Scientist: The target is 8-oxo-dGTP diphosphatase from Bacteria, and the binder is a nanobody.
Target sequence: MKIGVLVYVKKDDKYLMIKRNKKNNDFHEGYWVAPGGKREKNETIRTAAERELKEETGLSSNTLKFLGFLNFPDLGNSPFNDEWLGFVFLCKNYHGTLIEESPEGLLKWIKKEKMMKLKMWEGDYFFTGLILEEKKFDIQLTYDGNRLVDKKIKLID
Starting nanobody, the first incumbent: QVQLQESGGGLVQAGGSLRLSCAASGSIDGIVSMGWYRQAPGKQRELVAAIGYDGFPIYANSVKGRFTISRDNAANTVYLQMNSLKPEDTAVYYCNVMKEDERGDFLDYWGQGTQVTVSS

Predicted complex (target, then binder):
């Protein structure tokens, strides 16, 4: 099982997203995703989120708001090459300067009304809408290859 | 340039149905969303429904359950099936196409608009 983080950075009516366009076997190539990545050995989840935010965007924050969990089972054909447990954060307050070139792709501020029109993983639409409403959630998304075949969505609080 | 061919508007009694269609042609590479907006006199243009590259539909709350958006990718055509129409649905309906370029920037293209009038 792998543990990852996602950090949605909000500025006014916009969210910071990455269009993945690295050529080296990136499963997310051509998709829009939030900044994030894998937790490293001996990190807290919050430390991992702060580190990934800094590494991928140049921005720093210590006031990340936890929004929920994403569980991605692996029934033998996951597109993510393992079972994943993801932790989702919202960042409204940050400092630093946005980097010009993300190591993972194109960084863009996306207007709230365009977020659901982005090319994303099929399952991402289900939690992206909740993030835009700042709702908390516990979500399981099951893929068979690149196709979403099951989803379990529970709001928290 | 993207050219949009709209059809299907008209006059209908409350409770009736209409189907709008919009075919996109020309420079269609990079289309990531097709959909419908509407504008009533004196109001701002508002989203009605949109459908993305992977077929995920989004709807305004006011039309959810009554309207159905669909897309024929081979024909680059989007459809809006409008059922249980209400006088409040009266507006000019605009086809919208959103393209994404290689730099990750978005461009919107608009149809000419078609009038939908729902009488009580």
């Amino acid at each position: 099982m792998k543990i990852g983080v996602l950090v949605y950075v909000k500025k006014d009516d916009k969210y910071l997203m990455i269009k993945r366009n690295k050529k080296n076997n990136d499963f997310h190539e051509g998709y829009w995703v939030a900044p994030g990545g894998k937790r490293e050995k001996n990190e807290t989840i919050r430390t991992a989120a702060e580190r990934e935010l800094k590494e991928e965007t140049g921005l720093s924050s210590n006031t990340l708001k936890f929004l929920g969990f994403l569980n991605f089972p692996d029934l033998g054909n996951s597109p993510f090459n393992d079972e994943w447990l993801g932790f989702v954060f919202l960042c409204k307050n940050y400092h630093g300067t946005l980097i010009e070139e993300s190591p993972e792709g194109l960084l863009k501020w996306i207007k709230k009304e365009k977020m659901m029109k982005l090319k994303m993983w099929e399952g991402d639409y289900f939690f992206t809408g909740l993030i835009l409403e700042e709702k908390k959630f516990d979500i399981q998304l099951t893929y068979d290859g690149n196709r979403l075949v099951d989803k379990k969505i529970k709001l928290i609080d | 340039q993207v050219q949009l061919q709209e059809s299907g508007g008209g006059l209908v009694q409350a409770g009736g149905s209409l189907r709008l269609s919009c075919a996109a042609s020309g420079s269609i590479d990079g289309i990531v969303s097709m959909g419908w907006y509407r504008q009533a006199p004196g109001k701002q243009r508002e989203l009605v429904a949109a459908i993305g590259y992977d077929g995920f539909p989004i709807y305004a709350n006011s039309v959810k359950g009554r309207f159905t958006i669909s897309r024929d990718n081979a024909a680059n055509t989007v459809y809006l099936q409008m059922n249980s129409l209400k006088p409040e649905d009266t507006a000019v309906y605009y086809c919208n196409v959103m393209k994404e370029d290689e730099r990750g920037d978005f461009l919107d293209y608009w149809g000419q608009g078609t009038q939908v009038t729902v009488s009580s």

Colleague: Both the structures and the binding effects discussed here are computed by a prediction model; none has been measured in a laboratory.

Scientist: The first mutant carries p.Val32Met and p.Ser33Thr in CDR1, plus p.Phe56Trp in CDR2. How does it fare?

Colleague: Predicted binding is greatly reduced, so the incumbent stays. In the incumbent, the binder's Ser33 rests against the target's Lys117, with Val32 just reaching it, while Phe56 covers Tyr125 and Phe126. The mutant has no reliably placed interface. All three new side chains are larger, so crowding is a possible reason, but the mutations can't be separated.

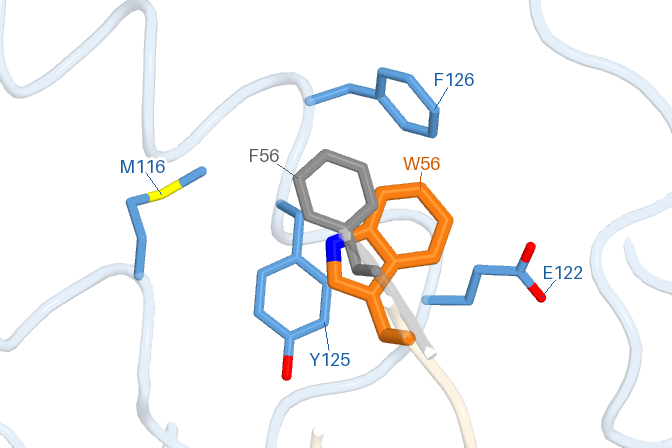
Close-up of p.Phe56Trp near the target's Met116, Glu122, Tyr125 and Phe126, with the old side chain gray, the new one orange and the target blue. These views use one predicted model apiece and draw its polar contacts as dashes; the discussion ignores those that don't recur across predictions.

Scientist: Next, two CDR3 mutations together: p.Glu100Tyr and p.Arg103Tyr. What happens?

Colleague: Again, predicted binding is greatly reduced. The binder's Glu100 forms a salt bridge with the target's Lys19 and a hydrogen bond with Trp32, and it lies against both. Arg103 contributes a hydrogen bond from its backbone to Lys108. With both tyrosines in place, the model can't settle on a pose. Tyrosine brings no negative charge for Lys19, which probably hurts, though Arg103 changed too.

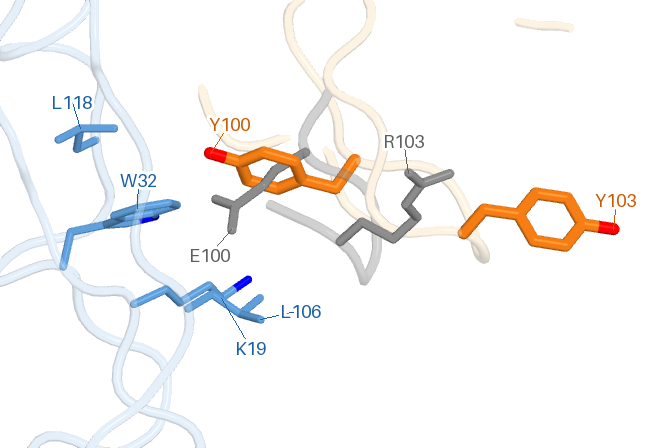
Close-up of p.Glu100Tyr and p.Arg103Tyr, laid onto the earlier design's pose, with the target's Lys19, Trp32, Leu106 and Leu118.

Scientist: What if p.Arg103Tyr is paired with p.Asp105Pro instead, still on the starting design?

Colleague: Predicted binding is greatly reduced here as well. Both positions face the target's Lys108: Arg103 through its backbone, Asp105 through a salt bridge. The mutant's interface isn't predicted with any confidence. Proline has no charge to offer Lys108, a likely part of the problem, but p.Arg103Tyr is present in both failed pairs and may share the blame.

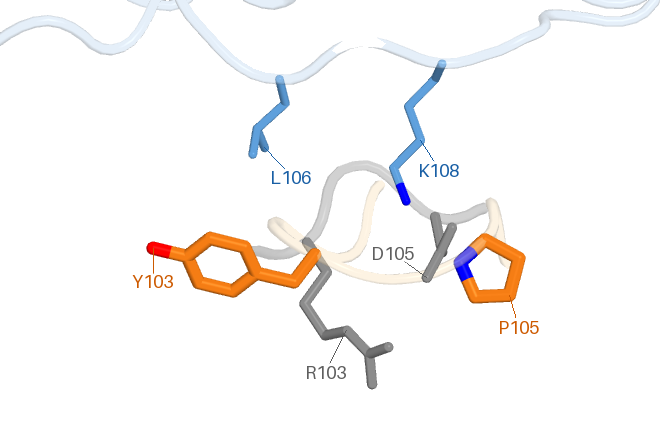
Close-up of p.Arg103Tyr and p.Asp105Pro, laid onto the earlier design's pose, with the target's Leu106 and Lys108.

Scientist: Then consider p.Tyr53His in CDR2 with p.Phe106Tyr in CDR3.

Colleague: That mutant's predicted binding is greatly reduced too, and the incumbent holds. Tyr53 lies over the target's Lys119, and Phe106 sits among Trp32, Ile110 and Leu118. Neither replacement gets a dependable position. Tyr106 would bring a polar hydroxyl to a largely greasy site, which may be unfavorable; how much His53 adds is unknown.

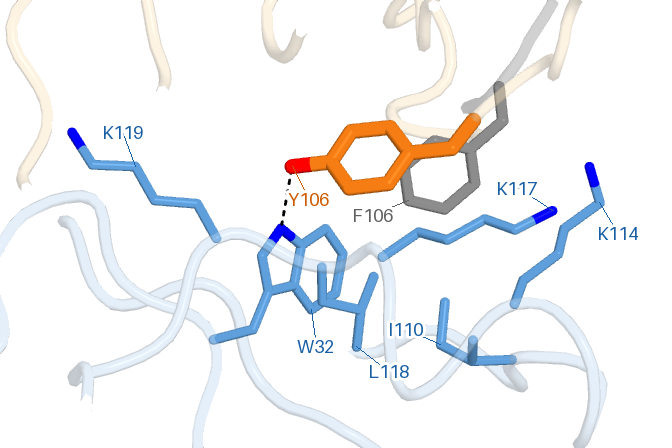
Close-up of p.Phe106Tyr near the target's Trp32, Ile110, Lys114, Lys117, Leu118 and Lys119.

Scientist: CDR2 again: p.Tyr53Arg and p.Ile58Glu. Does charge help there?

Colleague: Not in this combination: predicted binding is greatly reduced. Ile58 makes a nonpolar contact with the target's Met116, and Tyr53 covers Lys119. After the change, no trustworthy interface remains. A charged glutamate is a poor match for Met116, which could explain part of the loss.

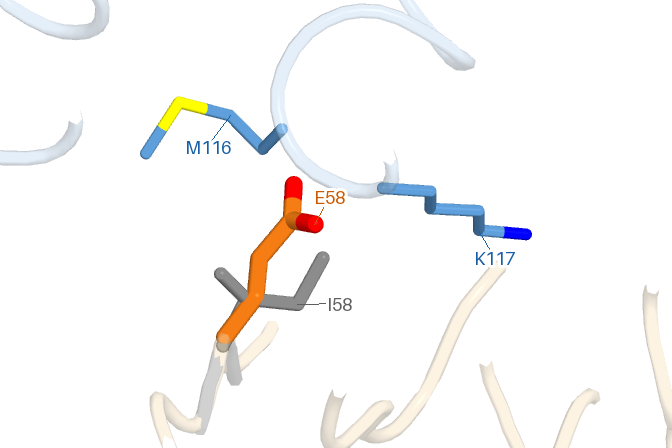
Close-up of p.Ile58Glu near the target's Met116 and Lys117.

Scientist: Back to CDR3, with p.Glu100Asp and p.Phe106Leu. Both look like modest swaps.

Colleague: Predicted binding is improved, plainly, and this mutant becomes the incumbent. Asp100 keeps everything Glu100 had: the salt bridge with the target's Lys19, the hydrogen bond with Trp32 and the packing against both. Leu106 gives up Trp32, keeps Ile110 and Leu118, and picks up Lys114. Nearby, the backbone of the binder's Asp101 gains a hydrogen bond to Lys19. Both mutations preserve the character of the original side chain, acidic or greasy, which likely lets the contacts survive. Which one brings the gain can't be told.

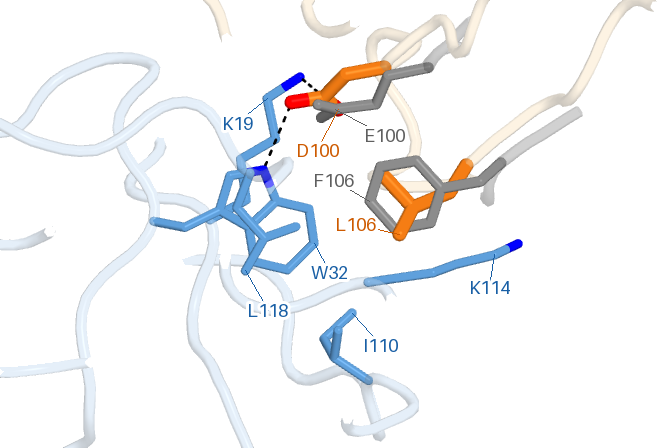
Close-up of p.Phe106Leu and p.Glu100Asp near the target's Lys19, Trp32, Ile110, Lys114 and Leu118.

Scientist: On that new incumbent, how about two tryptophans, p.Ile58Trp in CDR2 and p.Gly104Trp in CDR3?

Colleague: Predicted binding is greatly reduced. Ile58 sits on the target's Met116, while Gly104 only grazes Lys19, Trp32, Leu106 and Lys108. The model finds no convincing pose for the mutant. The likeliest reason is size: tryptophan is much bulkier than either residue it replaces, especially glycine.

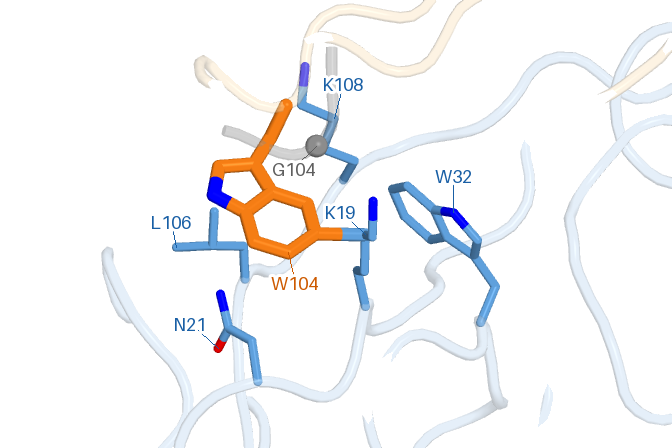
Close-up of p.Gly104Trp near the target's Lys19, Asn21, Trp32, Leu106 and Lys108.

Scientist: Now p.Ser33Ala in CDR1, with p.Met98Leu and p.Asp100Glu in CDR3. The last restores the original residue.

Colleague: Predicted binding is greatly reduced, yet the contacts hardly show why. Ala33 still touches the target's Lys117, Leu98 still covers Lys114 and Lys117, and Glu100 keeps its bonds to Lys19 and Trp32. The one listed loss is the hydrogen bond from Asp101's backbone to Lys19. That seems too little to account for so large a drop.

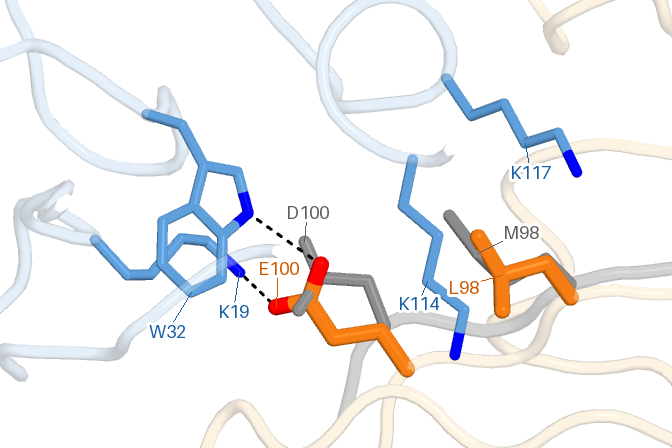
Close-up of p.Asp100Glu and p.Met98Leu near the target's Lys19, Trp32, Lys114 and Lys117.

Scientist: And p.Asn96Arg with p.Asp100Leu, both in CDR3?

Colleague: Predicted binding is greatly reduced, so the incumbent is kept. Asn96 hydrogen-bonds to the target's Lys117, and Asp100 holds Lys19 and Trp32. The mutant loses any clear placement. Leucine can't form the salt bridge with Lys19, a probable contributor, though Arg96 may do harm as well.

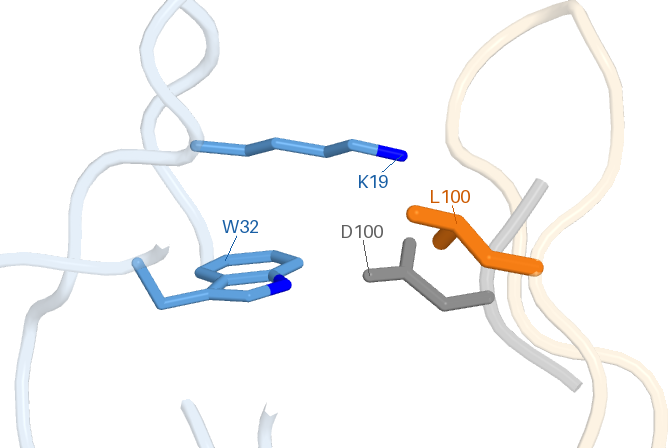
Close-up of p.Asp100Leu, laid onto the earlier design's pose, with the target's Lys19 and Trp32.

Scientist: The next mutant touches three loops: p.Ser33Asn, p.Phe56Arg and p.Gly104Tyr.

Colleague: Its predicted binding is greatly reduced, despite some new contacts. Asn33 stays against the target's Lys117. The side chain of Arg56 hydrogen-bonds to Met116's backbone and still touches Tyr125, but no longer Phe126. Tyr104 now rests on Leu106. Elsewhere, Asp100 loses its packing on Trp32, and the backbone hydrogen bonds from Asp101 to Lys19 and from Arg103 to Lys108 disappear. Tyrosine's bulk in place of glycine may disturb CDR3, but this mutant can't prove it.

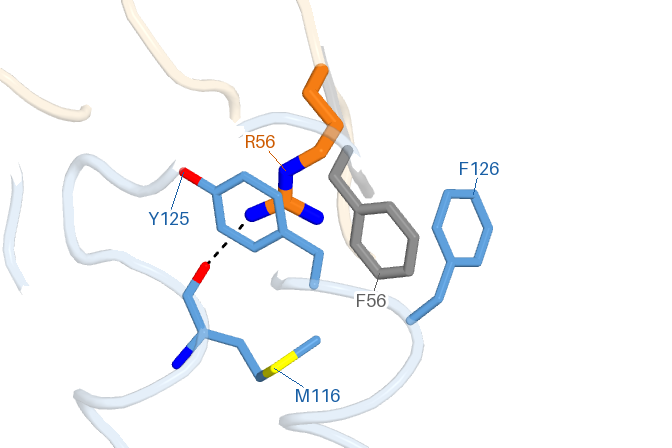
Close-up of p.Phe56Arg near the target's Met116, Tyr125 and Phe126.

Scientist: Three CDR2 mutations now: p.Gly52Thr, p.Asp54Pro and p.Pro57Leu.

Colleague: Predicted binding is improved, again plainly, and all three carry forward in the new incumbent. Gly52 had no steady contact; Thr52 packs on the target's Tyr125 and hydrogen-bonds to it. Asp54 only skimmed Met120, Glu122 and Tyr125, whereas Pro54 sits firmly on the latter two. Position 57 makes no steady contact before or after. Val32 also gains Lys119, while Asp100 loses its packing on Trp32. Removing Asp54's negative charge from beside Glu122 probably helps, but the credit belongs to the set.

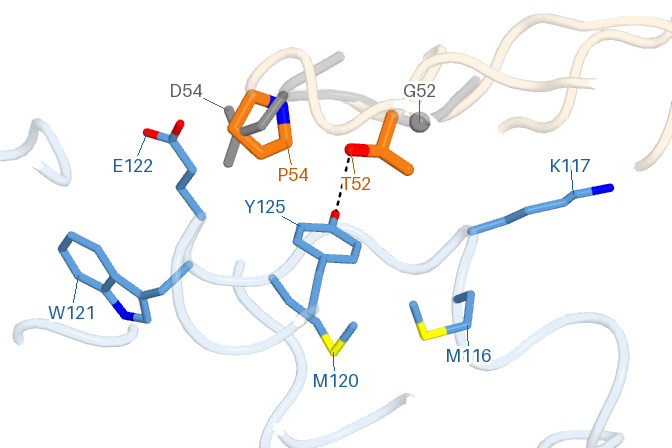
Close-up of p.Asp54Pro and p.Gly52Thr near the target's Met116, Lys117, Met120, Trp121, Glu122 and Tyr125.

Scientist: With that incumbent, what do p.Val32Gly and p.Asp100Glu do?

Colleague: Predicted binding is reduced, clearly but less drastically than in most failures. Gly32 drops the contact with the target's Lys119, presumably because it has no side chain to offer. Glu100 keeps the Lys19 and Trp32 bonds and regains packing on Trp32, yet Asp101's backbone bond to Lys19 vanishes, as it did the last time Glu100 returned.

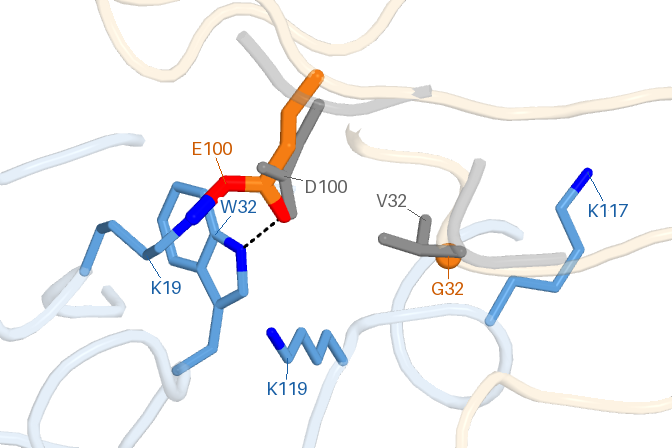
Close-up of p.Asp100Glu and p.Val32Gly near the target's Lys19, Trp32, Lys117 and Lys119.

Scientist: And p.Tyr53Ser with p.Met98Leu?

Colleague: Also reduced, to a plain degree, in predicted binding. Ser53 scarcely reaches the target's Lys119, likely because it is so much smaller than tyrosine. Leu98 keeps Met98's contact with Lys117. Around them, Thr52 gains Lys117, and Pro54 trades Glu122 for Lys119, but Asp108 loses its salt bridge with Lys117.

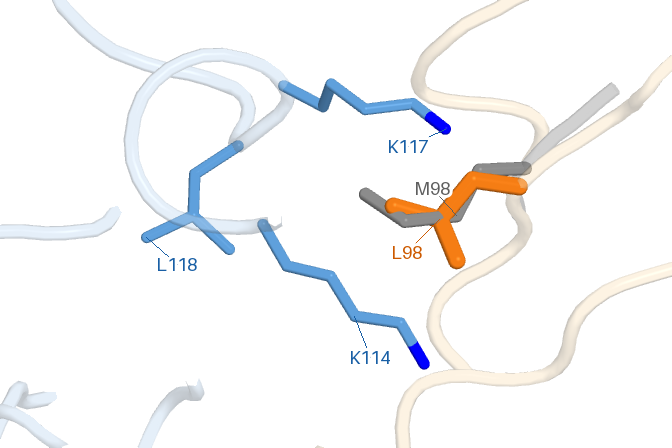
Close-up of p.Met98Leu near the target's Lys114, Lys117 and Leu118.

Scientist: What about p.Ser33Ala alongside p.Pro54Asn?

Colleague: Predicted binding is essentially unchanged, so the incumbent stays. Ala33 still rests on the target's Lys117. Asn54 loses Pro54's firm hold on Glu122 and Tyr125, and Thr52 loses its hydrogen bond to Tyr125. In exchange, Tyr53 gains a hydrogen bond to Met120's backbone, and Asp100 packs on Trp32 again. These gains and losses may roughly cancel.

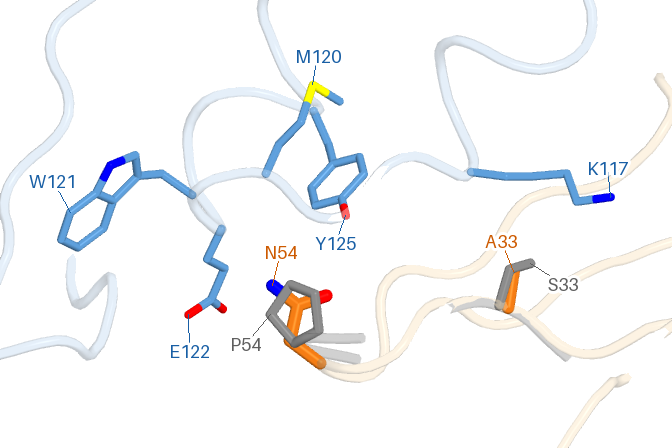
Close-up of p.Pro54Asn and p.Ser33Ala near the target's Lys117, Met120, Trp121, Glu122 and Tyr125.

Scientist: Then p.Pro54Met, p.Met98Tyr and p.Arg103Tyr?

Colleague: Predicted binding is greatly reduced. Met54 keeps the target's Tyr125 but loses Glu122. Tyr98 covers Lys114 as well as Lys117, and Tyr103 even retains the backbone bond to Lys108. Elsewhere, Asp100 regains Trp32, while Leu106 lets go of Ile110 and Asp108 loses its salt bridge with Lys117. Those losses point the right way, but don't fully explain the size of the drop.

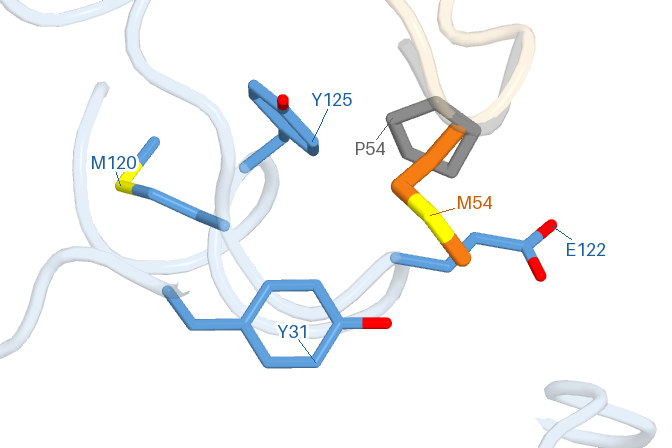
Close-up of p.Pro54Met near the target's Tyr31, Met120, Glu122 and Tyr125.

Scientist: And p.Tyr53Trp, p.Ile58Asn and p.Asp108Gly?

Colleague: Predicted binding is greatly reduced, with no dependable pose. Tyr53 had covered the target's Lys119, Ile58 had met Met116, and Asp108 had bridged to Lys114 and Lys117. Glycine carries no charge for those lysines, a likely cost, though three mutations changed at once.

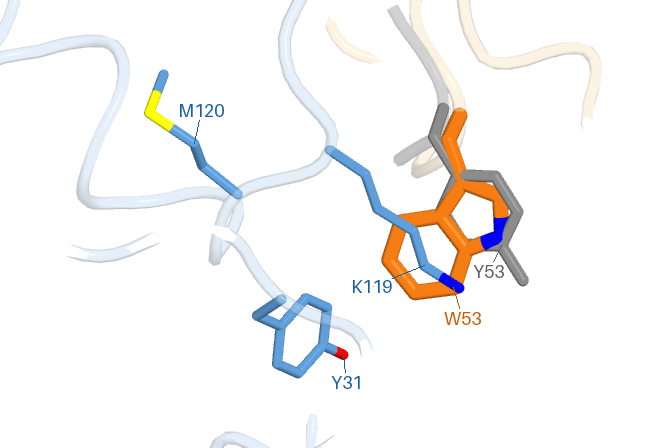
Close-up of p.Tyr53Trp near the target's Tyr31, Lys119 and Met120.

Scientist: So which design stands as the overall best?

Colleague: The incumbent with Thr52, Pro54, Leu57, Asp100 and Leu106. Its predicted binding is far better than the starting design's, and its interface is modelled with confidence.
Final design: QVQLQESGGGLVQAGGSLRLSCAASGSIDGIVSMGWYRQAPGKQRELVAAITYPGFLIYANSVKGRFTISRDNAANTVYLQMNSLKPEDTAVYYCNVMKDDERGDLLDYWGQGTQVTVSS

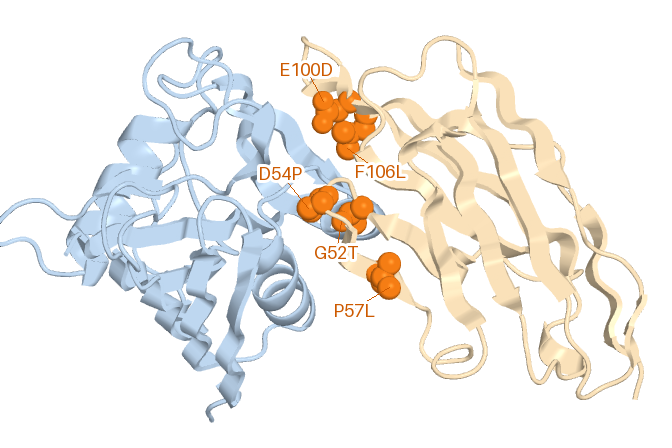
The whole final complex, with the target pale blue, the binder pale orange and the side chains that differ from the start shown as orange spheres.

Scientist: What does this target want from a binder, then?

Colleague: The predictions favor acids facing its lysines: Asp100 for Lys19, Asp105 for Lys108, and Asp108 for Lys114 and Lys117. At 100, uncharged replacements accompany collapse, and aspartate looks preferable to glutamate, though always alongside other mutations.

They also favor greasy side chains at 106, where leucine does well, and at 58, against Met116. Phe56 suits Tyr125 and Phe126 better than the tryptophan or arginine mutants did. Tyr53 is best left over Lys119, since every mutant changing it loses ground. Thr52 with Pro54 serves the Tyr125 side, although Asn54 with Ala33 does about as well.

What to avoid is bulk at Gly104, tyrosine at 103, and lost charge at the acidic positions. These are cautions rather than proofs, because every mutant combines mutations.